Researcher: The surface this antibody Fv covers is a hydrophobic pocket, lined with aromatic side chains and bordered by charged residues and a proline-rich loop. It belongs to the FKBP-type PPIase domain of the 46 kDa FK506-binding nuclear protein from Spodoptera frugiperda.

The target sequence is: GKVVMVYYEGRLKQNNKMFDNCVKGPGFKFRLGSKEVISGWDVGIAGMKVGGKRKIVCPPAMAYGAKGSPPVIPPNSTLVFEVDLKNVK

The starting antibody is: VH: QVELVQSGAEVKKPGESLKISCKGSGYFSPSSFIGWVRQAPGKGLEWMGIILLDDSWTRYSPSFQGQVTISADKSISTAYLQWSSLKASDTAMYYCARTESIFFEFSFHYWGQGTLVTVSS VL: DIALTQPASVSGSPGQSITISCTGTSSDVGRLEYVSWYQQHPGKAPKLMIYEVSKRPSGVSNRFSGSKSGNTASLTISGLQAEDEADYYCSSYAKSQVLFVFGGGTKLTVL

Predicted complex (target, then binder):
């Protein structure tokens, strides 16, 4: 339920292509556990402490599923994130 | 802070070409789209198309396919909307707008100030 | 055709709640999984008020809420204020086709 700010890089597991990042500024802001992001993030970021870093592997069921998010995320994609928790409010 | 700054107003004649721009500043996600939206005087919003700046992948509304060209120069974070031959019916306000991130729900969180294009003899 | 139907106008008095509807007419757009609502004051760029049916971006008042039932999405504005007088557009995104459409817009008048 807390608001977090993270730096991250996201890559497709199948070809290691980076599809998104946030590595500067105040960070990407969202409310943890509130389904504002993919479920793999709500689960994988839970329990992190400020200054912590985690590699989070999100299977399709916890990411964008069979539909993907064309054209960026193909169908049935496993996503690999490196996440750095910068702040909790 | 993300900002979108559009080129200035244009007064043109039918048959002339035109290229207008939308420059983004701040963080620019590789997964962000820049979209173009038309609003004719007194009318509603019309989606024209989108471009992914990273590789210039584009998707046009069926209504605008073949009528305009959407392009980009990612080195300066700029998208363009271009006509080869303007018509009087192209008179409108043109907005660029941008999506947020990969947690992408295809909604336009950021909007430029608009570019008024007037096409008259 | 891909279309979203909105009433041309709605009105309410200060302090009341009002609801603006948005009804889909195509199978992909009519699913309304990715509905957004935009507010536009005269002479200004649109502002995102609601995304993904019911989510509010940072900085948008909790007086604005979104919902859907079947093929109709709704924007509800509670505690109506004079500054809420504007045009409101719904939009839908058909993810599999990468198609986006706006509704025709609704003029909200605060009496």
């Amino acid at each position: 339920g807390k608001v977090v700010m993270v730096y991250y890089e996201g890559r497709l597991k199948q070809n290691n292509k980076m599809f998104d990042n946030c590595v500067k500024g105040p960070g990407f802001k969202f409310r943890l556990g509130s389904k504002e992001v993919i479920s793999g993030w709500d689960v994988g970021i839970a329990g992190m402490k400020v200054g912590g870093k985690r590699k989070i592997v999100c299977p399709p069921a916890m990411a964008y599923g069979a539909k993907g998010s064309p054209p960026v995320i193909p169908p049935n994609s496993t996503l690999v994130f490196e996440v750095d928790l910068k702040n909790v409010k | 802070q993300v900002e979108l700054v559009q080129s200035g107003a244009e007064v043109k004649k039918p048959g002339e070409s035109l290229k207008i721009s939308c420059k983004g500043s701040g963080y620019f996600s590789p997964s962000s789209f820049i979209g173009w939206v038309r609003q004719a005087p007194g009318k509603g919003l019309e989606w024209m198309g989108i471009i992914l700046l990273d590789d210039s992948w584009t998707r046009y509304s069926p209504s605008f396919q073949g009528q305009v060209t959407i392009s980009a120069d990612k080195s300066i974070s700029t998208a363009y909307l271009q006509w080869s031959s303007l018509k009087a019916s192209d008179t409108a306000m043109y907005y660029c707008a941008r999506t947020e991130s990969i947690f992408f729900e295809f909604s336009f969180h950021y909007w430029g100030q608009g570019t008024l294009v007037t096409v008259s003899s | 055709d891909i279309a979203l139907t909105q009433p041309a106008s709605v009105s309410g008095s200060p302090g009341q709640s009002i609801t603006i509807s948005c009804t889909g007419t195509s199978s992909d757009v009519g699913r309304l999984e990715y509905v957004s609502w935009y507010q536009q004051h005269p002479g200004k760029a649109p502002k995102l008020m609601i995304y993904e049916v019911s989510k509010r971006p940072s900085g948008v008042s909790n007086r604005f809420s979104g919902s859907k039932s079947g093929n109709t999405a709704s924007l509800t504005i509670s505690g109506l204020q004079a500054e809420d007088e504007a045009d409101y557009y719904c939009s839908s995104y058909a993810k599999s086709q990468v198609l986006f459409v706006f509704g025709g817009g609704t003029k909200l008048t605060v009496l």

Numbering is sequential along each chain. How do they fit together?

Modeller: The structures and binding effects are all predictions and may not hold in an experiment. CDR-H3 puts VH I102 and F103 into the pocket, CDR-H1 lies along target F19 to C22, and CDR-L3 meets the target loop at G68 to P70.

Researcher: What happens with VH D54Y, S101L and E105Q plus VL K95S?

Modeller: VL K95 hydrogen-bonds to the target's G68 backbone and rests on S69. VH S101 grazes target Y8, D20 and F28, while the other two have no stable partner. This design is less likely to bind, by the model, and has no reliable pose. Losing the lysine's reach may contribute, but no mutation is isolated.

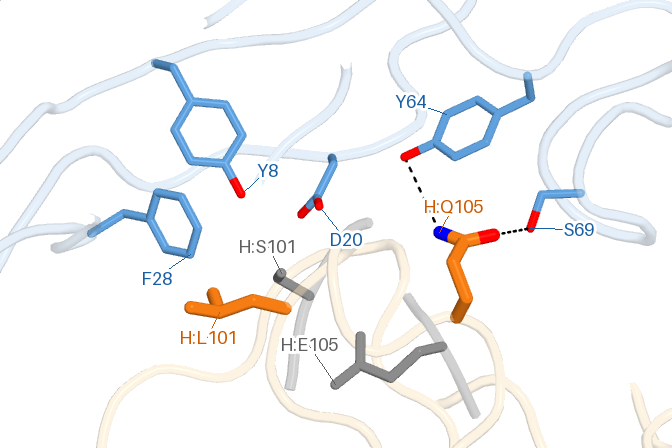
VH S101L and E105Q are shown with old side chains gray, new ones orange, and target Y8, D20, F28, Y64 and S69 blue. Here and below, any dashes link polar atoms that lie close in one sampled model; the text counts only contacts that most of the models share.

Researcher: And VH F28L with VL K55R, A94I and Q97E?

Modeller: Only VL K55, in CDR-L2, engages the target, through a hydrogen bond to its K35 backbone. The set is predicted to diminish binding. Its placement is uncertain, so the cause stays open.

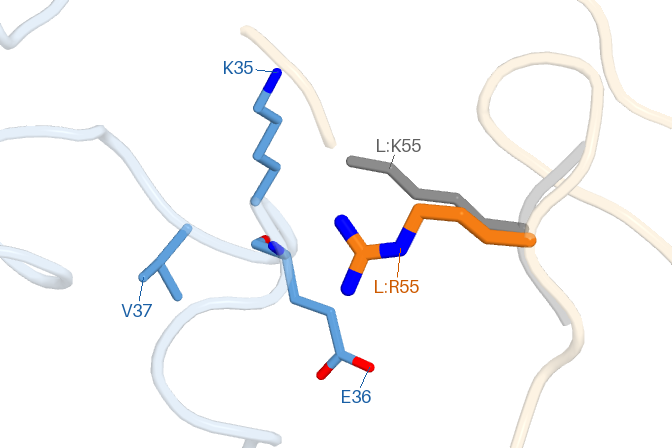
VL K55R is overlaid on the parent pose beside target K35, E36 and V37.

Researcher: What about VH Y27L and I102Y with VL E33R and S58Y?

Modeller: VH Y27 hydrogen-bonds to target N21, and VH I102 nestles among target F19, D20, Y64, V72 and I73. VL E33 and S58 brush target K67 and K29, respectively. By the model, binding is less likely, with no dependable pose. Tyrosine may be too bulky for the isoleucine's niche.

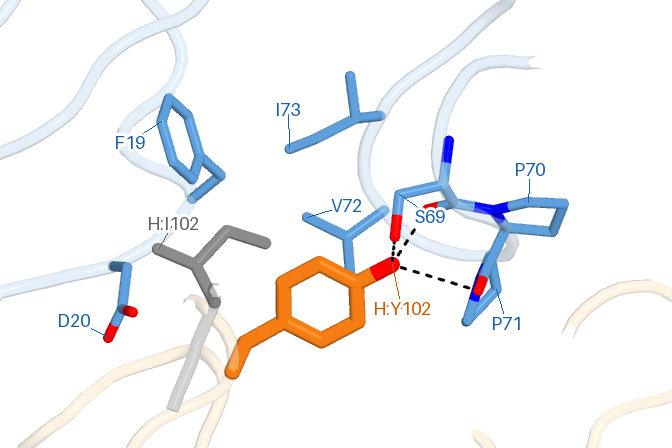
VH I102Y appears with target F19, D20 and S69 to I73.

Researcher: Suppose we pair VL R31K with K95L.

Modeller: VL R31 sits near the similarly charged target K67, and VL K95 bonds to target G68. The pair is predicted to diminish binding and leaves the docking unclear. Lysine keeps the possible repulsion, while a leucine side chain cannot donate a hydrogen bond, which may explain the loss.

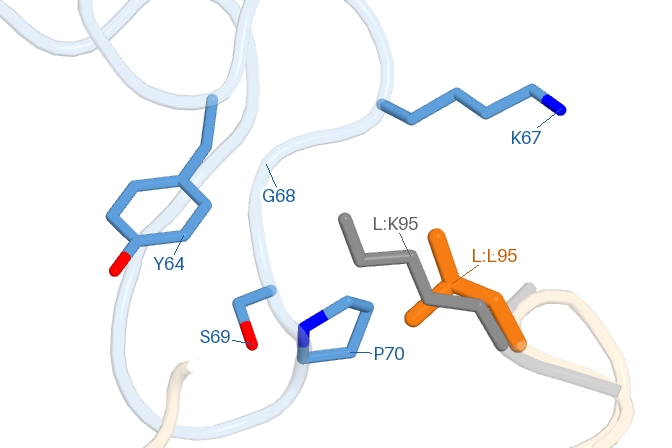
VL K95L is overlaid on the parent pose near target Y64 and K67 to P70.

Researcher: How do VH P30I, F33W, T58I and F104R fare?

Modeller: VH P30 leans on target D20 and VH F33 on target P71; the others make no lasting contact. The model rates this design less likely to bind and cannot place it firmly. Larger side chains might disturb the fit of CDR-H1.

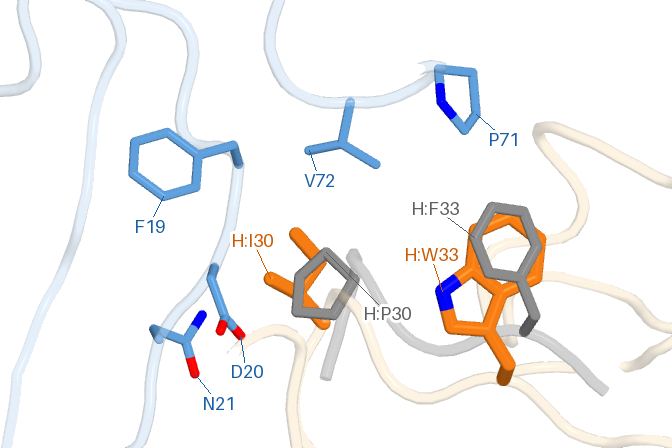
VH P30I and F33W are drawn with target F19, D20, N21, P71 and V72.

Researcher: And VH F104G alone?

Modeller: This CDR-H3 phenylalanine has no consistent target contact, yet the mutation is predicted to diminish binding. No clear pose emerges. Glycine's flexibility may loosen the loop that presents VH I102 and F103.

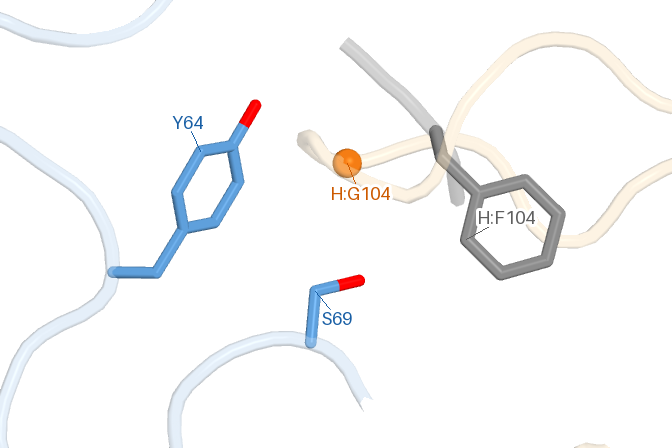
VH F104G is overlaid on the parent pose with target Y64 and S69.

Researcher: What of VH D54Y, S101L and F104K with VL E33D?

Modeller: VH S101 skims the pocket and VL E33 skims target K67; the other two lack steady partners. Binding is less likely, by the model, and the geometry is unresolved. VH D54Y and S101L recur together here, so their effects cannot be separated.

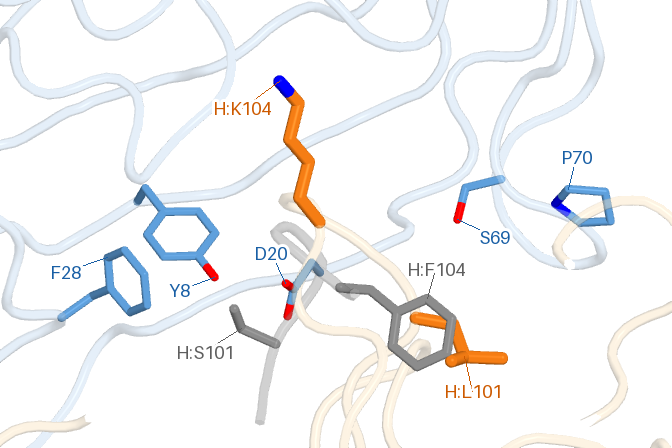
VH S101L and F104K are overlaid on the parent pose with target Y8, D20, F28, S69 and P70.

Researcher: Take VH P30E with VL Y93M.

Modeller: The proline rests against target D20, and the tyrosine just reaches target P70. These mutations are predicted to diminish binding. Without a trustworthy pose, repulsion between the new glutamate and target D20 is only a plausible guess.

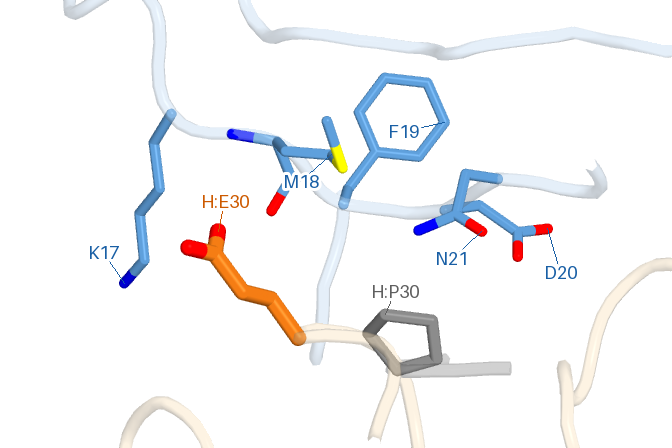
VH P30E is shown beside target K17 to N21.

Researcher: What if CDR-H3 takes VH S101K, I102Q, F103Y and F104M?

Modeller: That replaces both pocket residues, including VH F103, which contacts target F28, V37, I38 and W41, along with their scarcely engaged neighbours. The model finds binding less likely and settles on no pose. Added polarity probably suits this greasy pocket poorly. The starting antibody remains the parent sequence.

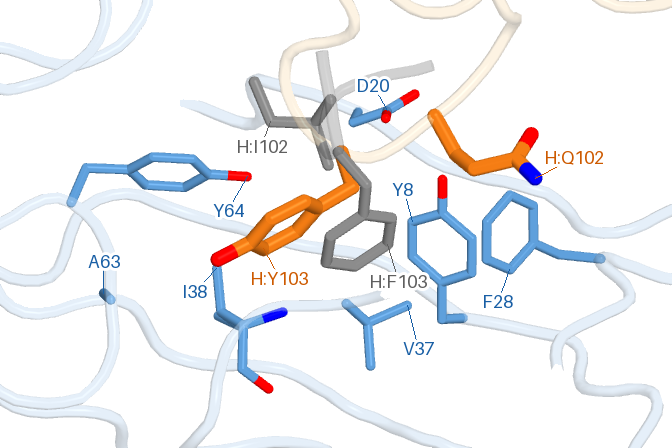
VH F103Y and I102Q are overlaid on the parent pose among target Y8, D20, F28, V37, I38 and Y64.

Researcher: And VH E105M alone?

Modeller: This CDR-H3 glutamate has no stable target contact. The mutation is predicted to boost binding greatly, and the design becomes the parent sequence. Methionine only brushes target S69 and V72, and VH L52 loses its contact with that valine, so contacts hardly explain the gain. Perhaps a flexible, nonpolar side chain sits more comfortably than a charge beside this loop.

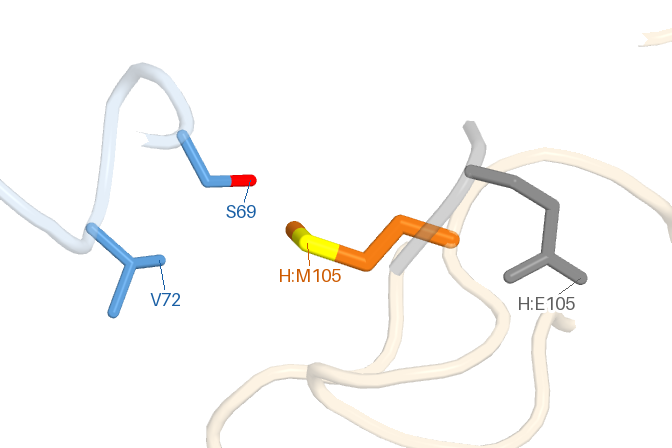
VH E105M appears with target S69 and V72.

Researcher: What does VH I102Q do by itself?

Modeller: The isoleucine touches target F19, D20, Y64, V72 and I73. With glutamine, the design is less likely to bind, by the model. It gains a hydrogen bond to target S69 but loses target V72, and VH S31 stops resting on target D20. The new bond apparently cannot repay the lost hydrophobic fit.

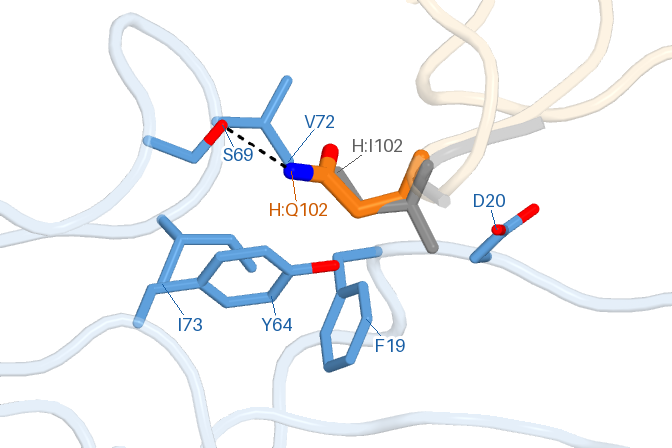
VH I102Q is drawn among target F19, D20, Y64, S69, V72 and I73.

Researcher: How about VH P30F with I102Y?

Modeller: VH P30 lies against target D20, and VH I102 fills its niche beside target F19 and Y64. The pair is predicted to diminish binding sharply, leaving no reliable pose. Either ring could crowd the interface.

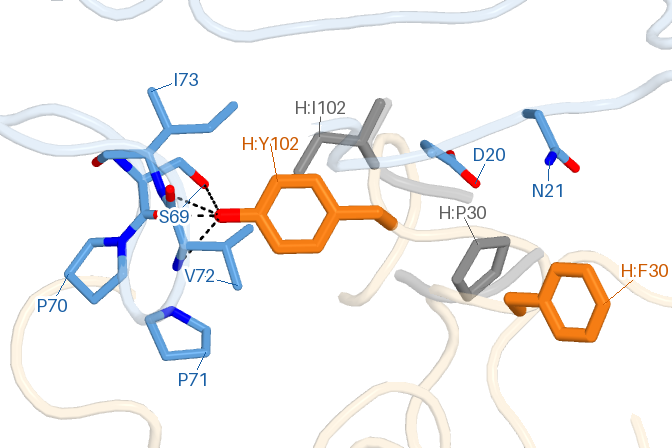
VH I102Y and P30F are shown with target D20, N21 and S69 to I73.

Researcher: And VH Y27H with E100Q?

Modeller: VH Y27 hydrogen-bonds to the side chain and backbone of target N21 and lies against it and C22. VH E100 grazes target F28. This design is more likely to bind, by the model, and both mutations join the parent sequence. Histidine keeps a bond to target N21, glutamine still grazes target F28, and VH P30 gains contact with target F19. Removing a negative charge near the pocket may help, though neither mutation can be credited alone.

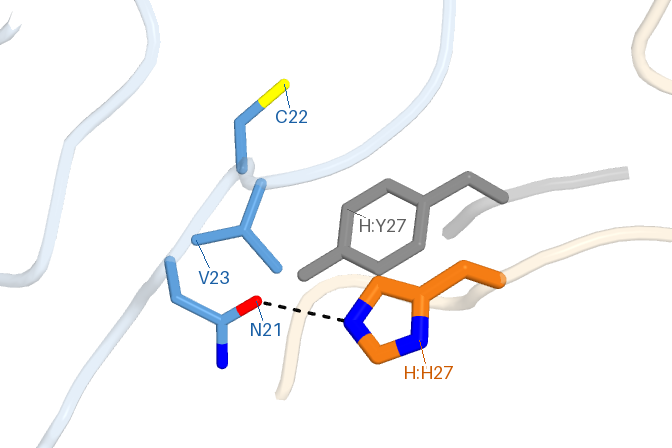
VH Y27H appears beside target N21, C22 and V23.

Researcher: What comes of VH W57M with M105L?

Modeller: VH W57, in CDR-H2, rests on target P71, while VH M105 lightly touches target S69, P71 and V72. The model makes binding far less likely. The new methionine still meets target P71, but leucine brushes only target S69. VL K95 gains target P70, and VH P30 loses target F19. The cost could lie in removing a ring from against proline, in leucine's branched shape, or both.

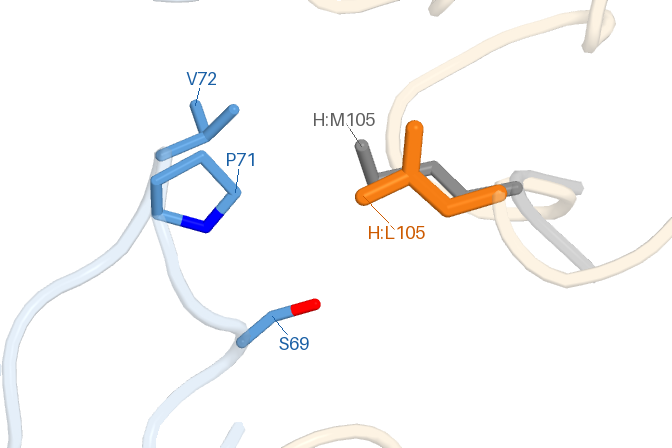
VH M105L is drawn with target S69, P71 and V72.

Researcher: What about VH F104R on its own?

Modeller: In this parent sequence, VH F104 lies against target F28. Predicted binding is essentially unchanged, and the mutation is not kept. Arginine retains that contact, adding a hydrogen bond to the target's K29 backbone and a salt bridge to its E36, while VH M105 settles onto target V72. The cost of stripping water from the charges may cancel those gains.

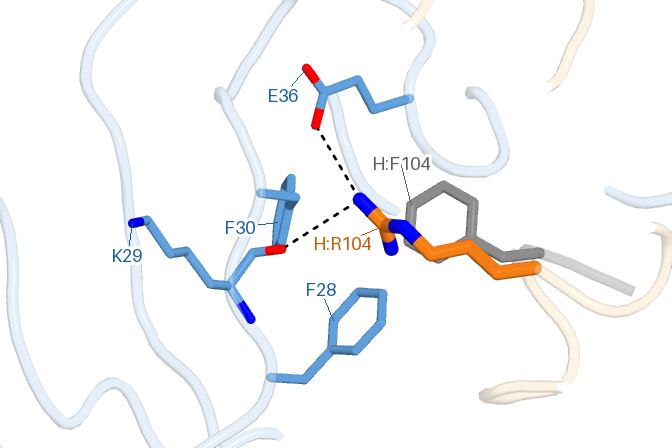
VH F104R is shown with target F28, K29, F30 and E36.

Researcher: And VH M105W?

Modeller: Methionine only skims target S69, P71 and V72. Tryptophan is predicted to diminish binding substantially. It presses against target P70, P71 and V72, but VH I102 loses target Y64 and VH P30 loses target F19. Extra bulk at the rim seems to unseat more valuable contacts.

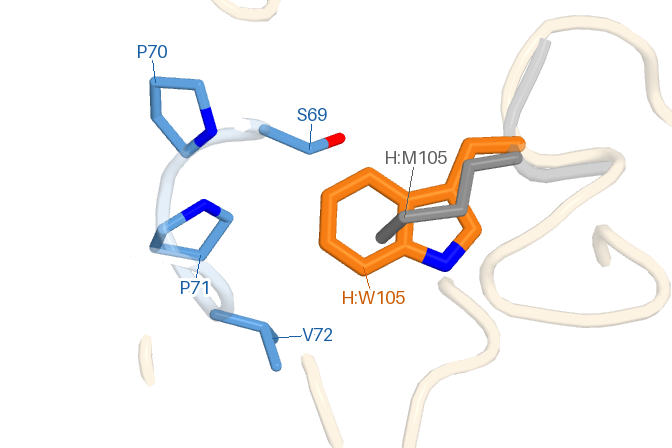
VH M105W appears beside target S69 to V72.

Researcher: How do VH S29G and S31K fare together?

Modeller: VH S29 hydrogen-bonds to target D20; VH S31 touches that aspartate and bonds to the target's F19 backbone. The design is much less likely to bind, by the model. Both bonds vanish, with glycine grazing target N21 and lysine lying on target F19 and V72. VH H27 gains target G25, but VH P30 loses target F19 and VH F103 loses target Y8. The serines' bonds probably help align the interface.

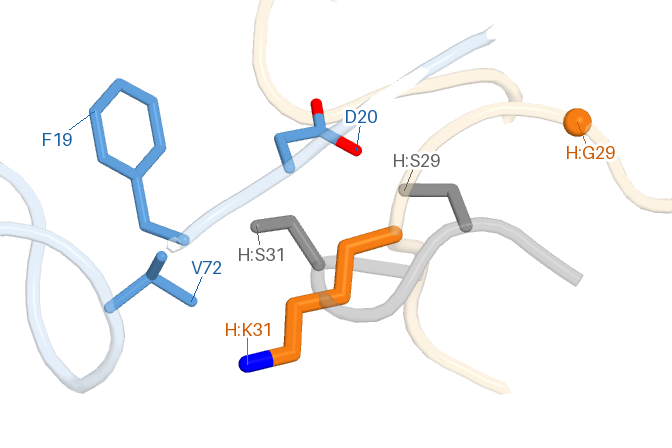
VH S31K and S29G are drawn with target F19, D20 and V72.

Researcher: What about VH D55N and F104R with VL V29I and Y51L?

Modeller: Only VH F104 has a steady partner, target F28; the others sit in CDR-H2, CDR-L1 and the VL framework. The combination is predicted to boost binding and is carried forward. Arginine keeps target F28 and forms a salt bridge with target E36, the other three remain unengaged, and VH S31 loses its contact with target D20. Since arginine alone is neutral, the companions presumably contribute, but the contacts do not show how.

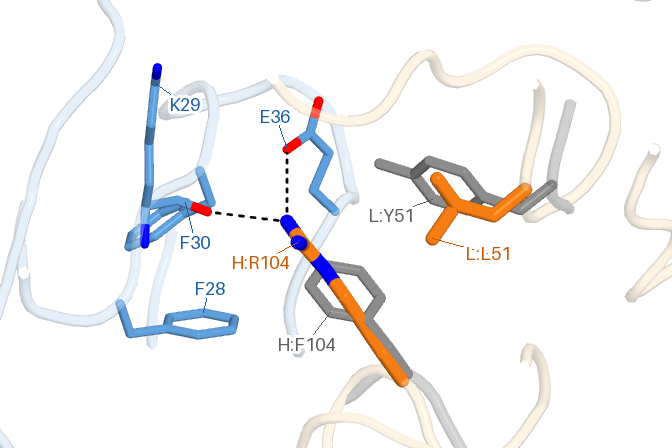
VH F104R and VL Y51L are shown with target F28, K29, F30 and E36.

Researcher: Which design comes out best overall?

Modeller: That one, which the model finds far more likely to bind than the start. It carries VH Y27H, D55N, E100Q, F104R and E105M, with VL V29I and Y51L.

Its sequence is: VH: QVELVQSGAEVKKPGESLKISCKGSGHFSPSSFIGWVRQAPGKGLEWMGIILLDNSWTRYSPSFQGQVTISADKSISTAYLQWSSLKASDTAMYYCARTQSIFRMFSFHYWGQGTLVTVSS VL: DIALTQPASVSGSPGQSITISCTGTSSDIGRLEYVSWYQQHPGKAPKLMILEVSKRPSGVSNRFSGSKSGNTASLTISGLQAEDEADYYCSSYAKSQVLFVFGGGTKLTVL

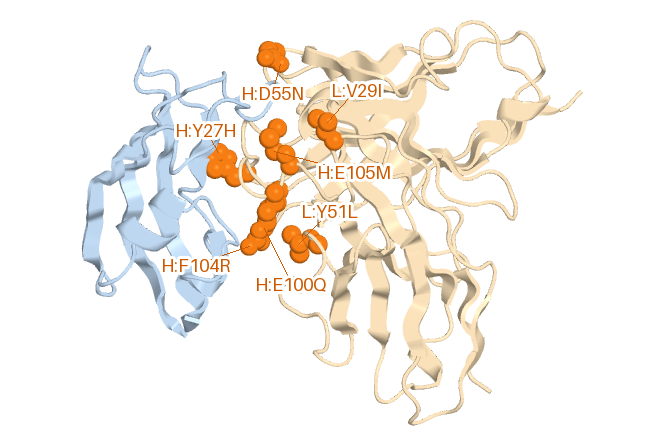
The whole final complex shows the target in pale blue and the binder in pale orange, with side chains that differ from the start as orange spheres.

Researcher: So what does this target want from a binder?

Modeller: The predictions favor a hydrophobic CDR-H3 tip, with VH I102 against target F19, Y64, V72 and I73, and VH F103 among target Y8, F28, V37, I38, W41 and F81. Beside it, the small VH S29, P30 and S31 fit target F19 and D20, with the serines supplying hydrogen bonds. Aromatic VH F33 and W57 cover target P71, VL V98 meets target P70, and VL K55 and K95 bond to the target backbone.

At the rim, they favor flexible methionine at VH 105 and accept arginine at VH 104, facing target E36. They disfavor glutamine at VH 102, glycine at VH 104 and tryptophan at VH 105. Less certainly, because the mutations come in groups, they argue against tyrosine at VH 102, enlarging the small CDR-H1 residues or replacing VL K95. An added contact seems worth little if it disturbs the fit in the pocket.